# Reading substitutions at a minibinder interface

The target is bifunctional UDP-glucuronic acid decarboxylase/UDP-4-amino-4-deoxy-L-arabinose formyltransferase from Gammaproteobacteria, possibly a single domain of it.

Target sequence: MMKAIVFAYHDIGCAGLKALTEAGYDIQAVFTHTDDPGENNFFSSVARIGAELNLPVYAPEDVNHPLWVERLRELQPDIIFSFYYRNLLSDEILSLAPQGGFNLHGSLLPRYRGRAPINWALVNGERETGATLHKMVKRADAGDIVAQHAVAISADDTALTLHRKVCEAAQVVLREALPKLKTVRRPSARKTKPRPVTLAAVRRQTARSTGIKAPPRSTIWCAR

Starting minibinder, 94 residues: GRLEPSYRIMEDGAIIRLLTQEITYDGREYKHIIPFYVDPDESPAERERRAENLEGLARAAERAAERYAGNPDFQRQLEELAEQVRAAIEEIRQ

In silico complex, binder last:
């Protein structure tokens, strides 16, 4: 049975954790974050799902701290998943899993690497975006692509409605990719080269005053 | 740093016990938050599974402490974490 460790946050993190469970992965632990302190709301939706599954749940401020490296080493994961997790995972952590780590990103990589890909896709007037599952390497959002799914951006989309479409795309991506990764059979070497839209170039295009708002940690539409 | 137990009552009435540790490493402060779900209907098997998960964390802290024998202050913090986690395990198994 494929042993997995999951680093997850937000509604996409919830969807990813559920998708791993449904695909029959043996989840050893869930790493997440605490919610914003505005409501003294300590327990995130990812943490609640992990607790309901009777899994170890952790929310360290520094996941790369030696305590967590040793915990991860003891769990002997075969594979690591990152679903909207806020911290970068060290090479040391990624090396603990023979199959490596895989990250879910809310764009059609290599486009829109980095933060806030949904907001930038809207600002730049893109007609489509999507979700990408890719192998993790030192450079953020730069590893080989395992699966992607595109969604259309309509003229009346907001950051919120587009986020929902991206969450749906992420579920399609995971439904395709997770059975393949579980069989230990690796895809053939992927020759995907990153073609990033740099943050500097995107910033020079700047917001066109479209009323686009950064998503408020609004994860409300991952509910099923 | 040291673990500080606390409890949070969720909107559905479930109780979540929190162990929170503030530690210092390499001149920076960190928080570790170790939540575990306390279901009033928790079975003995679910309780033992939680204890086993915490044993894994205690062992991880002990191994980390061994790796950092050259940094006595940090090693001591990890040993204290392991001791406090093991005390929580004893409490769970009562």
């Amino acid at each position: 049975m494929m042993k997995a460790i999951v680093f997850a946050y937000h509604d996409i993190g919830c969807a990813g954790l559920k998708a791993l469970t449904e695909a029959g992965y043996d989840i050893q632990a869930v790493f997440t974050h605490t919610d914003d302190p505005g409501e003294n709301n300590f327990f995130s939706s990812v943490a609640r799902i992990g607790a309901e599954l009777n899994l170890p749940v952790y929310a360290p401020e520094d996941v790369n701290h030696p305590l967590w490296v040793e915990r991860l080493r003891e769990l002997q994961p075969d594979i690591i998943f990152s679903f909207y997790y806020r911290n970068l995972l060290s090479d040391e952590i990624l090396s603990l899993a023979p199959q490596g780590g895989f990250n879910l990103h809310g764009s059609l990589l290599p486009r829109y690497r980095g933060r806030a890909p949904i907001n930038w896709a809207l600002v730049n007037g893109e007609r489509e975006t999507g979700a990408t599952l890719h192998k993790m390497v030192k450079r953020a959002d730069a590893g080989d692509i395992v699966a992607q799914h595109a969604v259309a951006i309509s003229a009346d989309d907001t950051a919120l409605t587009l986020h929902r479409k991206v969450c749906e795309a992420a579920q399609v991506v995971l439904r395709e990719a997770l059975p393949k990764l579980k069989t230990v059979r690796r895809p053939s070497a992927r020759k995907t080269k990153p073609r990033p839209v740099t943050l500097a170039a995107v910033r020079r295009q700047t917001a066109r005053s479209t009323g686009i708002k950064a998503p408020p940690r609004s994860t409300i539409w991952c509910a099923r | 740093g040291r673990l500080e137990p606390s409890y949070r009552i969720m909107e559905d009435g479930a109780i979540i016990r929190l162990l929170t540790q503030e530690i210092t490493y390499d001149g920076r402060e960190y928080k570790h938050i170790i939540p575990f779900y306390v279901d009033p209907d928790e079975s003995p098997a679910e309780r033992e599974r939680r204890a086993e998960n915490l044993e894994g964390l205690a062992r991880a802290a002990e191994r980390a402490a061994e790796r950092y024998a050259g940094n006595p202050d940090f090693q001591r913090q990890l040993e204290e974490l392991a001791e406090q986690v093991r005390a929580a395990i004893e409490e769970i198994r009562q």

The binder's third strand pairs with the target strand running from Val57 to Pro60. On one side, the binder's sheet meets target Phe42, Phe43, Arg48 and Ala51. On the other, its first helix lies against a target helix bearing hydrophobic Leu67 and Trp68 and charged Glu70, Arg71 and Glu74.

Structures and changes in binding alike are computed, not measured in the lab. Each round alters the template, meaning the best design so far, and is compared with it.

## Round 1

Problem: Does valine in place of Ile34 give the target a stronger partner?

Solution: No, a predicted equivalent, so the template stays. Both branched side chains rest against target Tyr58 from the third strand, although the pose shifts and binder Tyr25 leaves target Pro66.

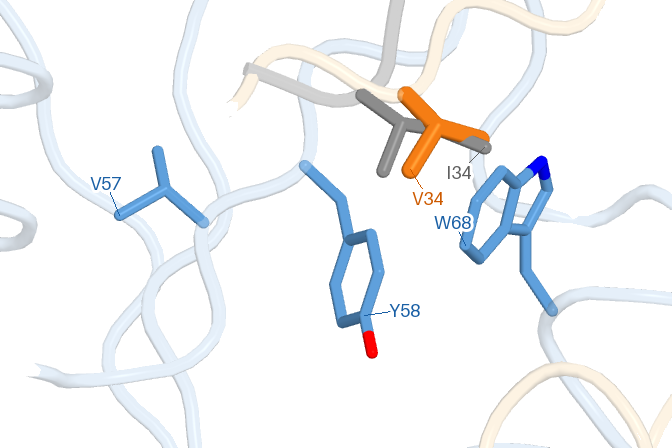
Valine (new, orange) in place of Ile34 (old, gray), with target Val57, Tyr58 and Trp68 (blue). The close-ups each come from a single predicted structure, whose polar contacts are dashed; the discussion ignores those that don't recur across predictions.

## Round 2

Problem: Consider proline in place of Ala61. Does it raise, lower or preserve binding?

Solution: It lowers predicted binding sharply and is dropped. Ala61, in the first helix, only grazes target Leu67, yet with proline the binder cannot be placed reliably. Proline lacks the backbone NH a helix needs and probably distorts this one.

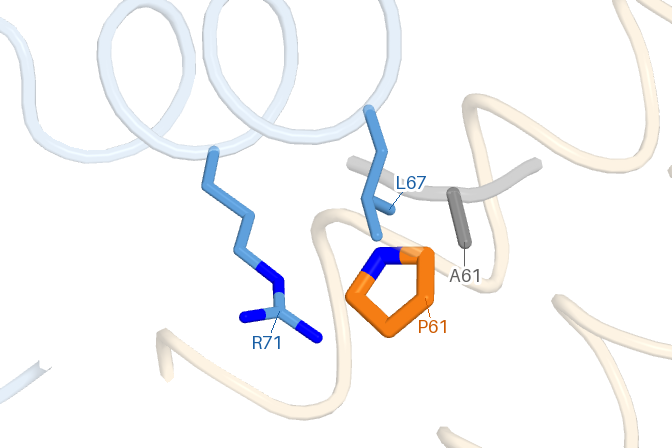
Proline in place of Ala61, with target Leu67 and Arg71.

## Round 3

Problem: Weaker or stronger: the binder with isoleucine in place of Pro35 and glutamine in place of Phe36?

Solution: Far stronger, as modelled, and this becomes the template. Ile35 keeps proline's packing against target Val57 and adds a backbone hydrogen bond to it, while binder Ile33 gains packing against target Ala59. Gln36 brushes target Ala51, where phenylalanine has no lasting contact. A restored backbone NH plausibly extends the strand pairing, but neither substitution is tested alone.

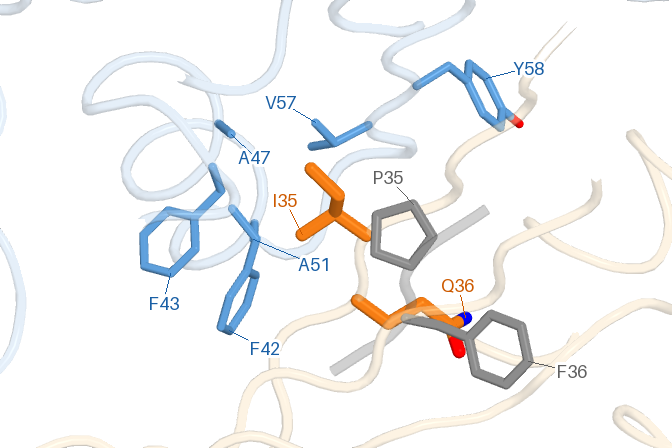
Isoleucine and glutamine in place of Pro35 and Phe36, with target Phe43, Ala51 and Val57.

## Round 4

Problem: In what direction, if any, would histidine in place of Asn53 move binding?

Solution: Predicted binding stays put, as does the template. This first-helix position keeps target Pro56, adds Leu55, and trades a backbone hydrogen bond to target Arg71 for a bond to the backbone of target Asn54. The exchange appears even.

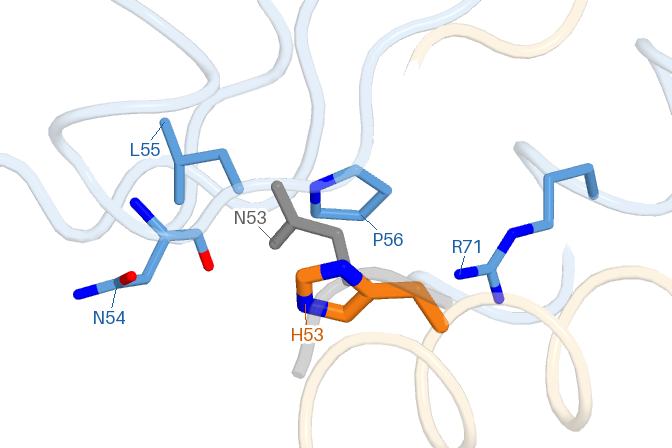
Histidine in place of Asn53, with target Asn54, Leu55, Pro56 and Arg71.

## Round 5

Problem: Do tyrosine in place of Ile9 and glycine in place of Ala60 give the target a stronger partner?

Solution: No, a far weaker one is predicted, and both are dropped. First-strand position 9 has no lasting target contact either way. Ala60 nestles against target Glu70 and Arg71, which glycine only skims. Glycine may loosen the helix and its packing, though tyrosine could also disturb the fold.

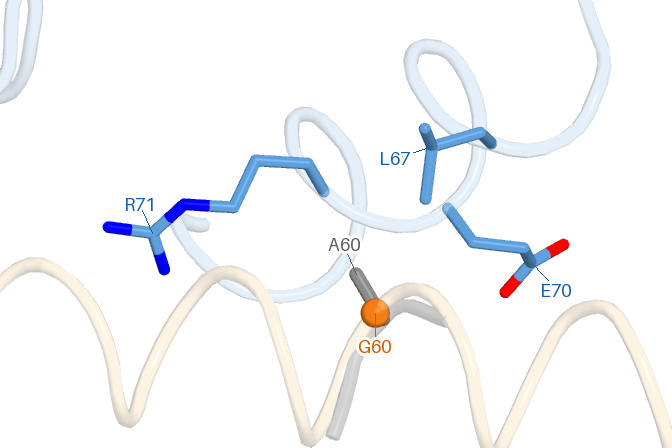
Glycine in place of Ala60, with target Leu67, Glu70 and Arg71.

## Round 6

Problem: Consider alanine in place of Gly56 and glutamate in place of Arg59. Do they raise, lower or preserve binding?

Solution: They lower computed binding greatly, so the template stands. In the first helix, position 56 grazes target Arg71 and Glu74 either way, while position 59 loses its salt bridge to Glu74. Charge repulsion may contribute, as may crowding by alanine's methyl group.

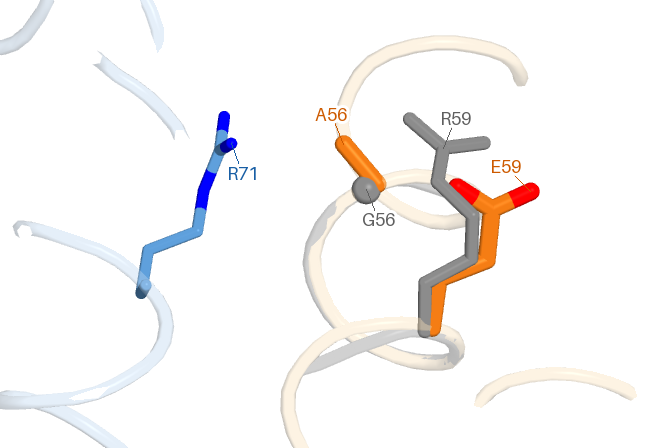
Alanine and glutamate in place of Gly56 and Arg59, with target Arg71 and the old binder overlaid on the new pose.

## Round 7

Problem: Weaker or stronger: the binder with tryptophan in place of Tyr37?

Solution: Neither, by prediction, so tyrosine stays. From the third strand, tyrosine covers target Ala51 and Glu52, whereas tryptophan covers Arg48 and Ala51. Either ring seems to suit this helix surface.

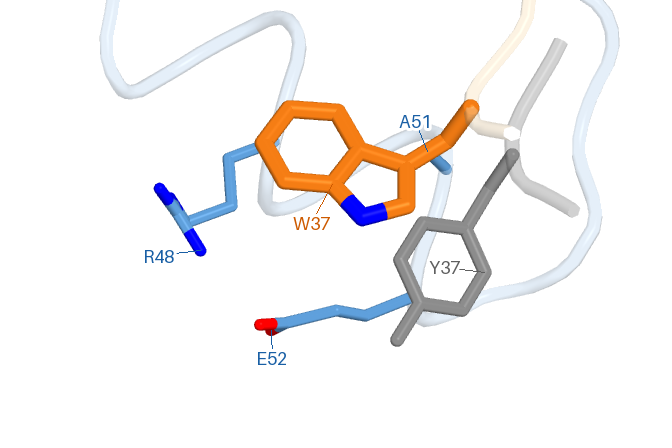
Tryptophan in place of Tyr37, with target Arg48, Ala51 and Glu52.

## Round 8

Problem: Which way, if any, would glutamates in place of Arg8 and Arg49 move binding?

Solution: Downward, as computed, and neither is kept. First-strand Arg8 lies against target Phe42, while Glu8 merely brushes target Phe43. Helical position 49 keeps its contact with target Asn54. Lost packing or the added negative charge could be responsible.

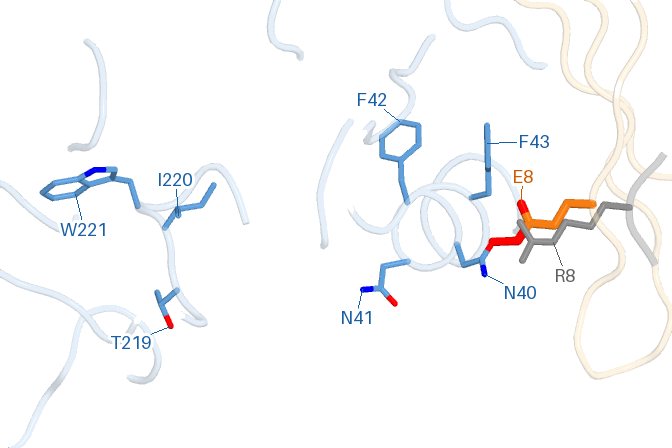
Glutamate in place of Arg8, with target Asn41, Phe42 and Phe43.

## Round 9

Problem: Does tyrosine in place of Arg67 give the target a stronger partner?

Solution: No, a weaker one is expected, so arginine stays. From the first helix, Arg67 forms a salt bridge with target Glu70, despite the like charge of target Arg73 nearby. Tyrosine makes no lasting contact, suggesting that a polar link to Glu70 matters.

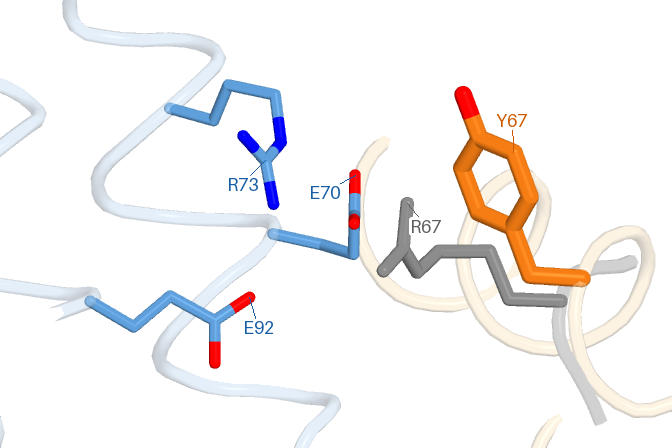
Tyrosine in place of Arg67, with target Glu70, Arg73 and Glu92.

## Round 10

Problem: Consider asparagine in place of Arg63. Does it raise, lower or preserve binding?

Solution: It preserves predicted binding, and the template is unchanged. Arg63, in the first helix, leans on target Glu70, which the shorter asparagine scarcely reaches. That packing appears dispensable.

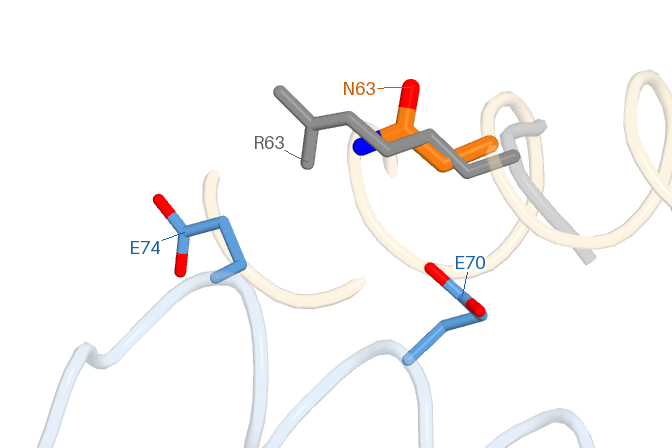
Asparagine in place of Arg63, with target Glu70 and Glu74.

## Round 11

Problem: Weaker or stronger: the binder with asparagine in place of Tyr68?

Solution: Stronger, by prediction, making this the template. This first-helix position gives up most of its contact with target Pro66. Elsewhere, binder Tyr25, Tyr30 and Arg59 gain packing against target His65, Glu61 and Glu74 respectively, while other contacts lapse. These shifts do not clearly explain the gain.

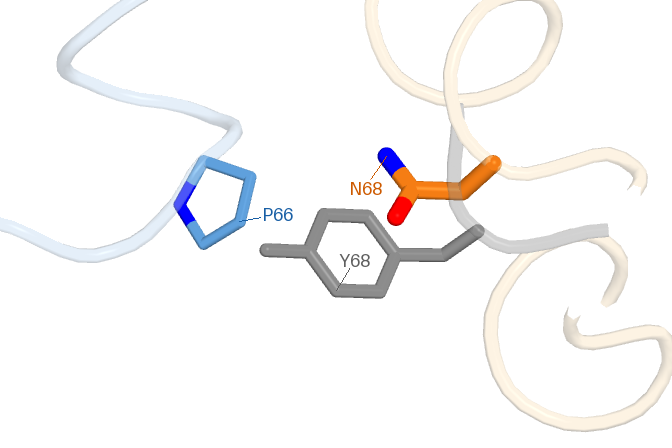
Asparagine in place of Tyr68, with target Pro66.

## Round 12

Problem: In what direction, if any, would histidine in place of Glu11 move binding?

Solution: Steeply downward, as modelled, so glutamate stays. From a binder loop, Glu11 forms a salt bridge with target Arg217. Histidine, usually neutral, finds no lasting partner, and losing the charge pair is the likely cost.

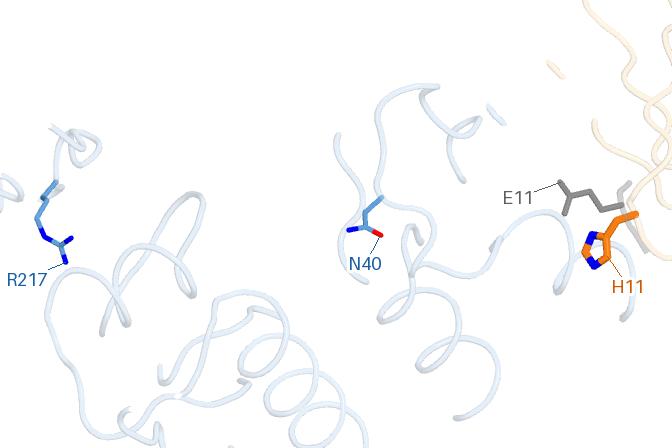
Histidine in place of Glu11, with target Asn40 and Arg217.

## Round 13

Problem: Do phenylalanine in place of Ile16 and leucine in place of Gln21 give the target a stronger partner?

Solution: Yes, a stronger one is predicted, and both second-strand substitutions enter the template. Ile16 meets only target Phe43, while the broader ring also reaches Arg48, Ala51 and Glu52. Leu21 grazes target Leu67, where glutamine has no lasting contact, and binder His32 gains a hydrogen bond to the backbone of target Glu61. Wider packing plausibly helps, but the credit belongs to the pair.

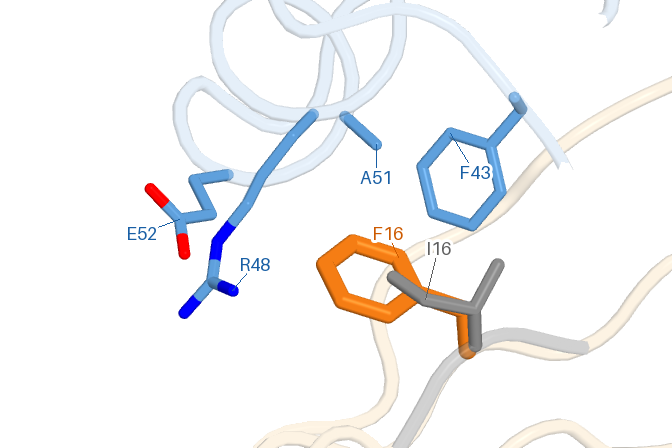
Phenylalanine in place of Ile16, with target Phe43, Arg48, Ala51 and Glu52.

## Round 14

Problem: Consider arginine in place of Lys31. Does it raise, lower or preserve binding?

Solution: It preserves computed binding, and lysine stays. This third-strand position hydrogen-bonds to target Glu61 through its backbone, which either residue supplies.

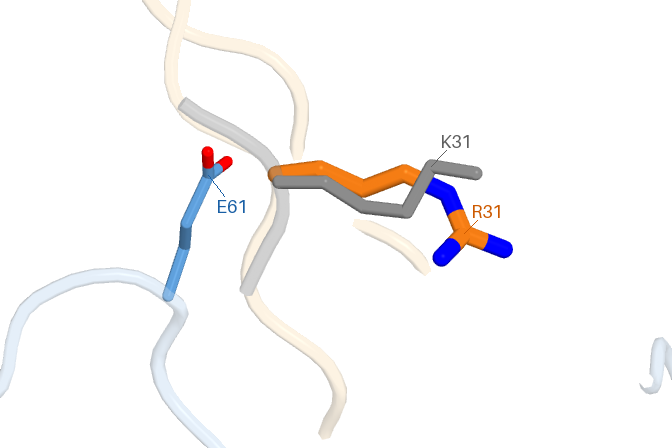
Arginine in place of Lys31, with target Glu61.

## Round 15

Problem: Weaker or stronger: the binder with alanine in place of Arg59 and lysine in place of Arg67?

Solution: Neither, as predicted, so the template holds. Lys67 keeps the salt bridge to target Glu70. Ala59 loses the bridge to target Glu74 but also escapes the like charge of target Arg71. Losing that bridge alone therefore seems unlikely to explain round 6.

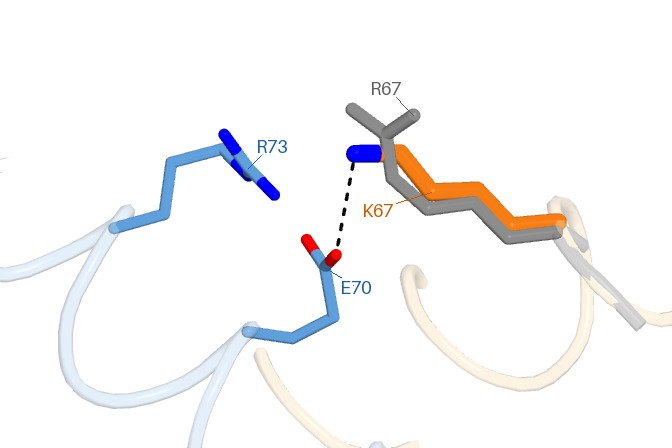
Lysine in place of Arg67, with target Glu70 and Arg73.

## Round 16

Problem: Which way, if any, would lysine in place of Glu29 move binding?

Solution: Modelled binding stays put, and glutamate remains. Either residue at this third-strand position only skims target Glu61, probably too lightly for charge to matter.

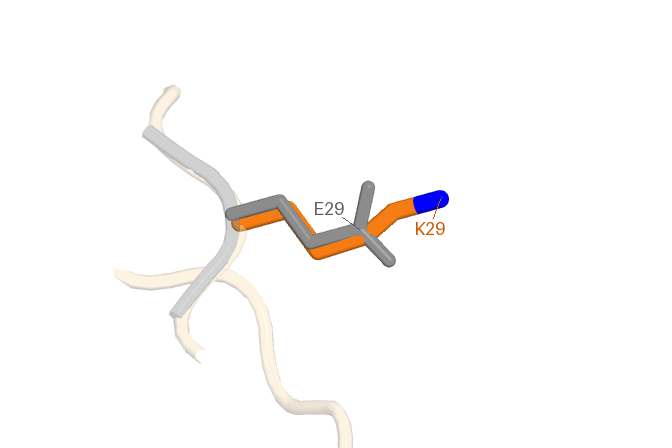
Lysine in place of Glu29, with no target residue close enough to draw.

## Round 17

Problem: Do valine in place of Ile34 and leucine in place of Asn53 give the target a stronger partner?

Solution: No, an equivalent one is expected, and neither is kept. Val34 retains target Tyr58 but loses Trp68. Leu53 retains target Pro56 but loses the hydrogen bond to target Asn54. The remaining packing apparently suffices.

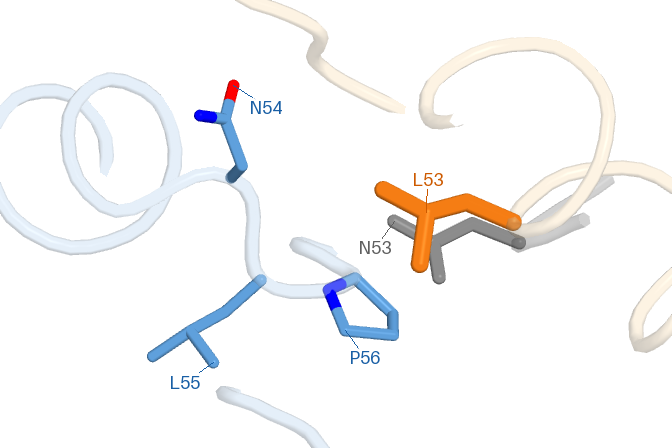
Leucine in place of Asn53, with target Asn54, Leu55 and Pro56.

## Round 18

Problem: Consider asparagine in place of Arg67. Does it raise, lower or preserve binding?

Solution: It preserves predicted binding, and the template stays. A hydrogen bond to target Glu70 replaces the salt bridge. Together with the lysine and tyrosine variants, this suggests that polar contact matters more here than positive charge.

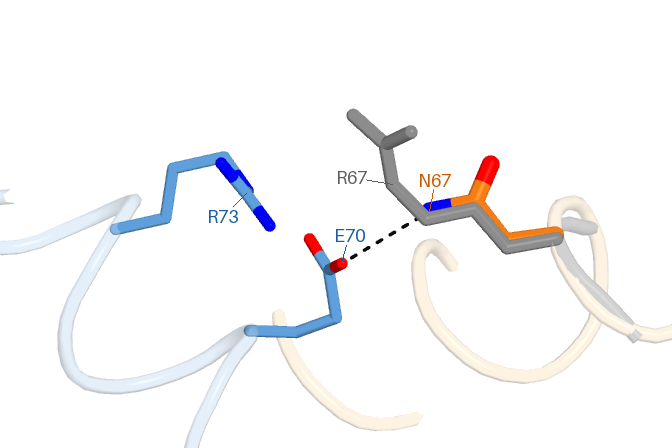
Asparagine in place of Arg67, with target Glu70 and Arg73.

## What this target wants from a binder

The best design comes from round 13 and is predicted to bind far better than the start. It carries Phe16, Leu21, Ile35, Gln36 and Asn68.

Final sequence: GRLEPSYRIMEDGAIFRLLTLEITYDGREYKHIIIQYVDPDESPAERERRAENLEGLARAAERAAERNAGNPDFQRQLEELAEQVRAAIEEIRQ

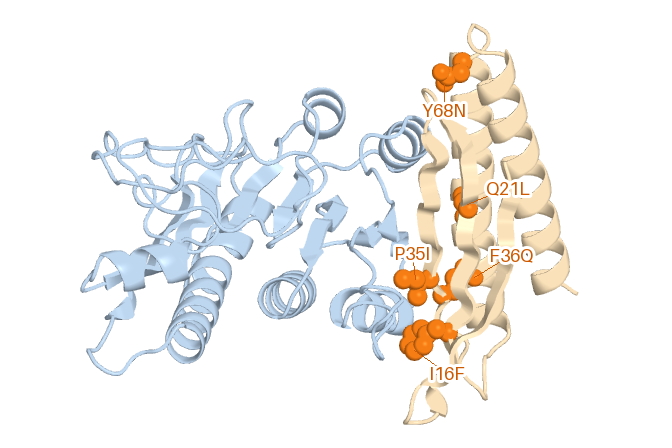
The final complex, with the target pale blue, the binder pale orange and side chains that differ from the start as orange spheres.

The predictions favor an unbroken strand pairing, in which binder positions 31, 33 and 35 make backbone hydrogen bonds to target Glu61, Ala59 and Val57. Around it they favor hydrophobic cover: isoleucine or valine at binder position 34 against target Tyr58, and aromatic rings at 16 and 37 over the patch formed by target Phe43, Arg48, Ala51 and Glu52. Binder His32 and Leu57 against target Trp68, and binder Tyr25 and Phe74 against target His65 and Pro66, also line the interface, though no round varies them.

On the binder's first helix, the predictions favor keeping alanine at 60, a polar group at 67 that reaches target Glu70, and asparagine over tyrosine at 68. They also favor glutamate at loop position 11, although its bridge to target Arg217 is not among the final design's contacts. Binder positions 29, 31, 53 and 63 tolerate the side chains tried.

The predictions argue against proline within the first helix or the pairing strand, histidine at 11 and tyrosine at 67. Glycine at 60 and glutamate at 8, 49 or 59 are also best avoided, though each is tested only alongside another substitution.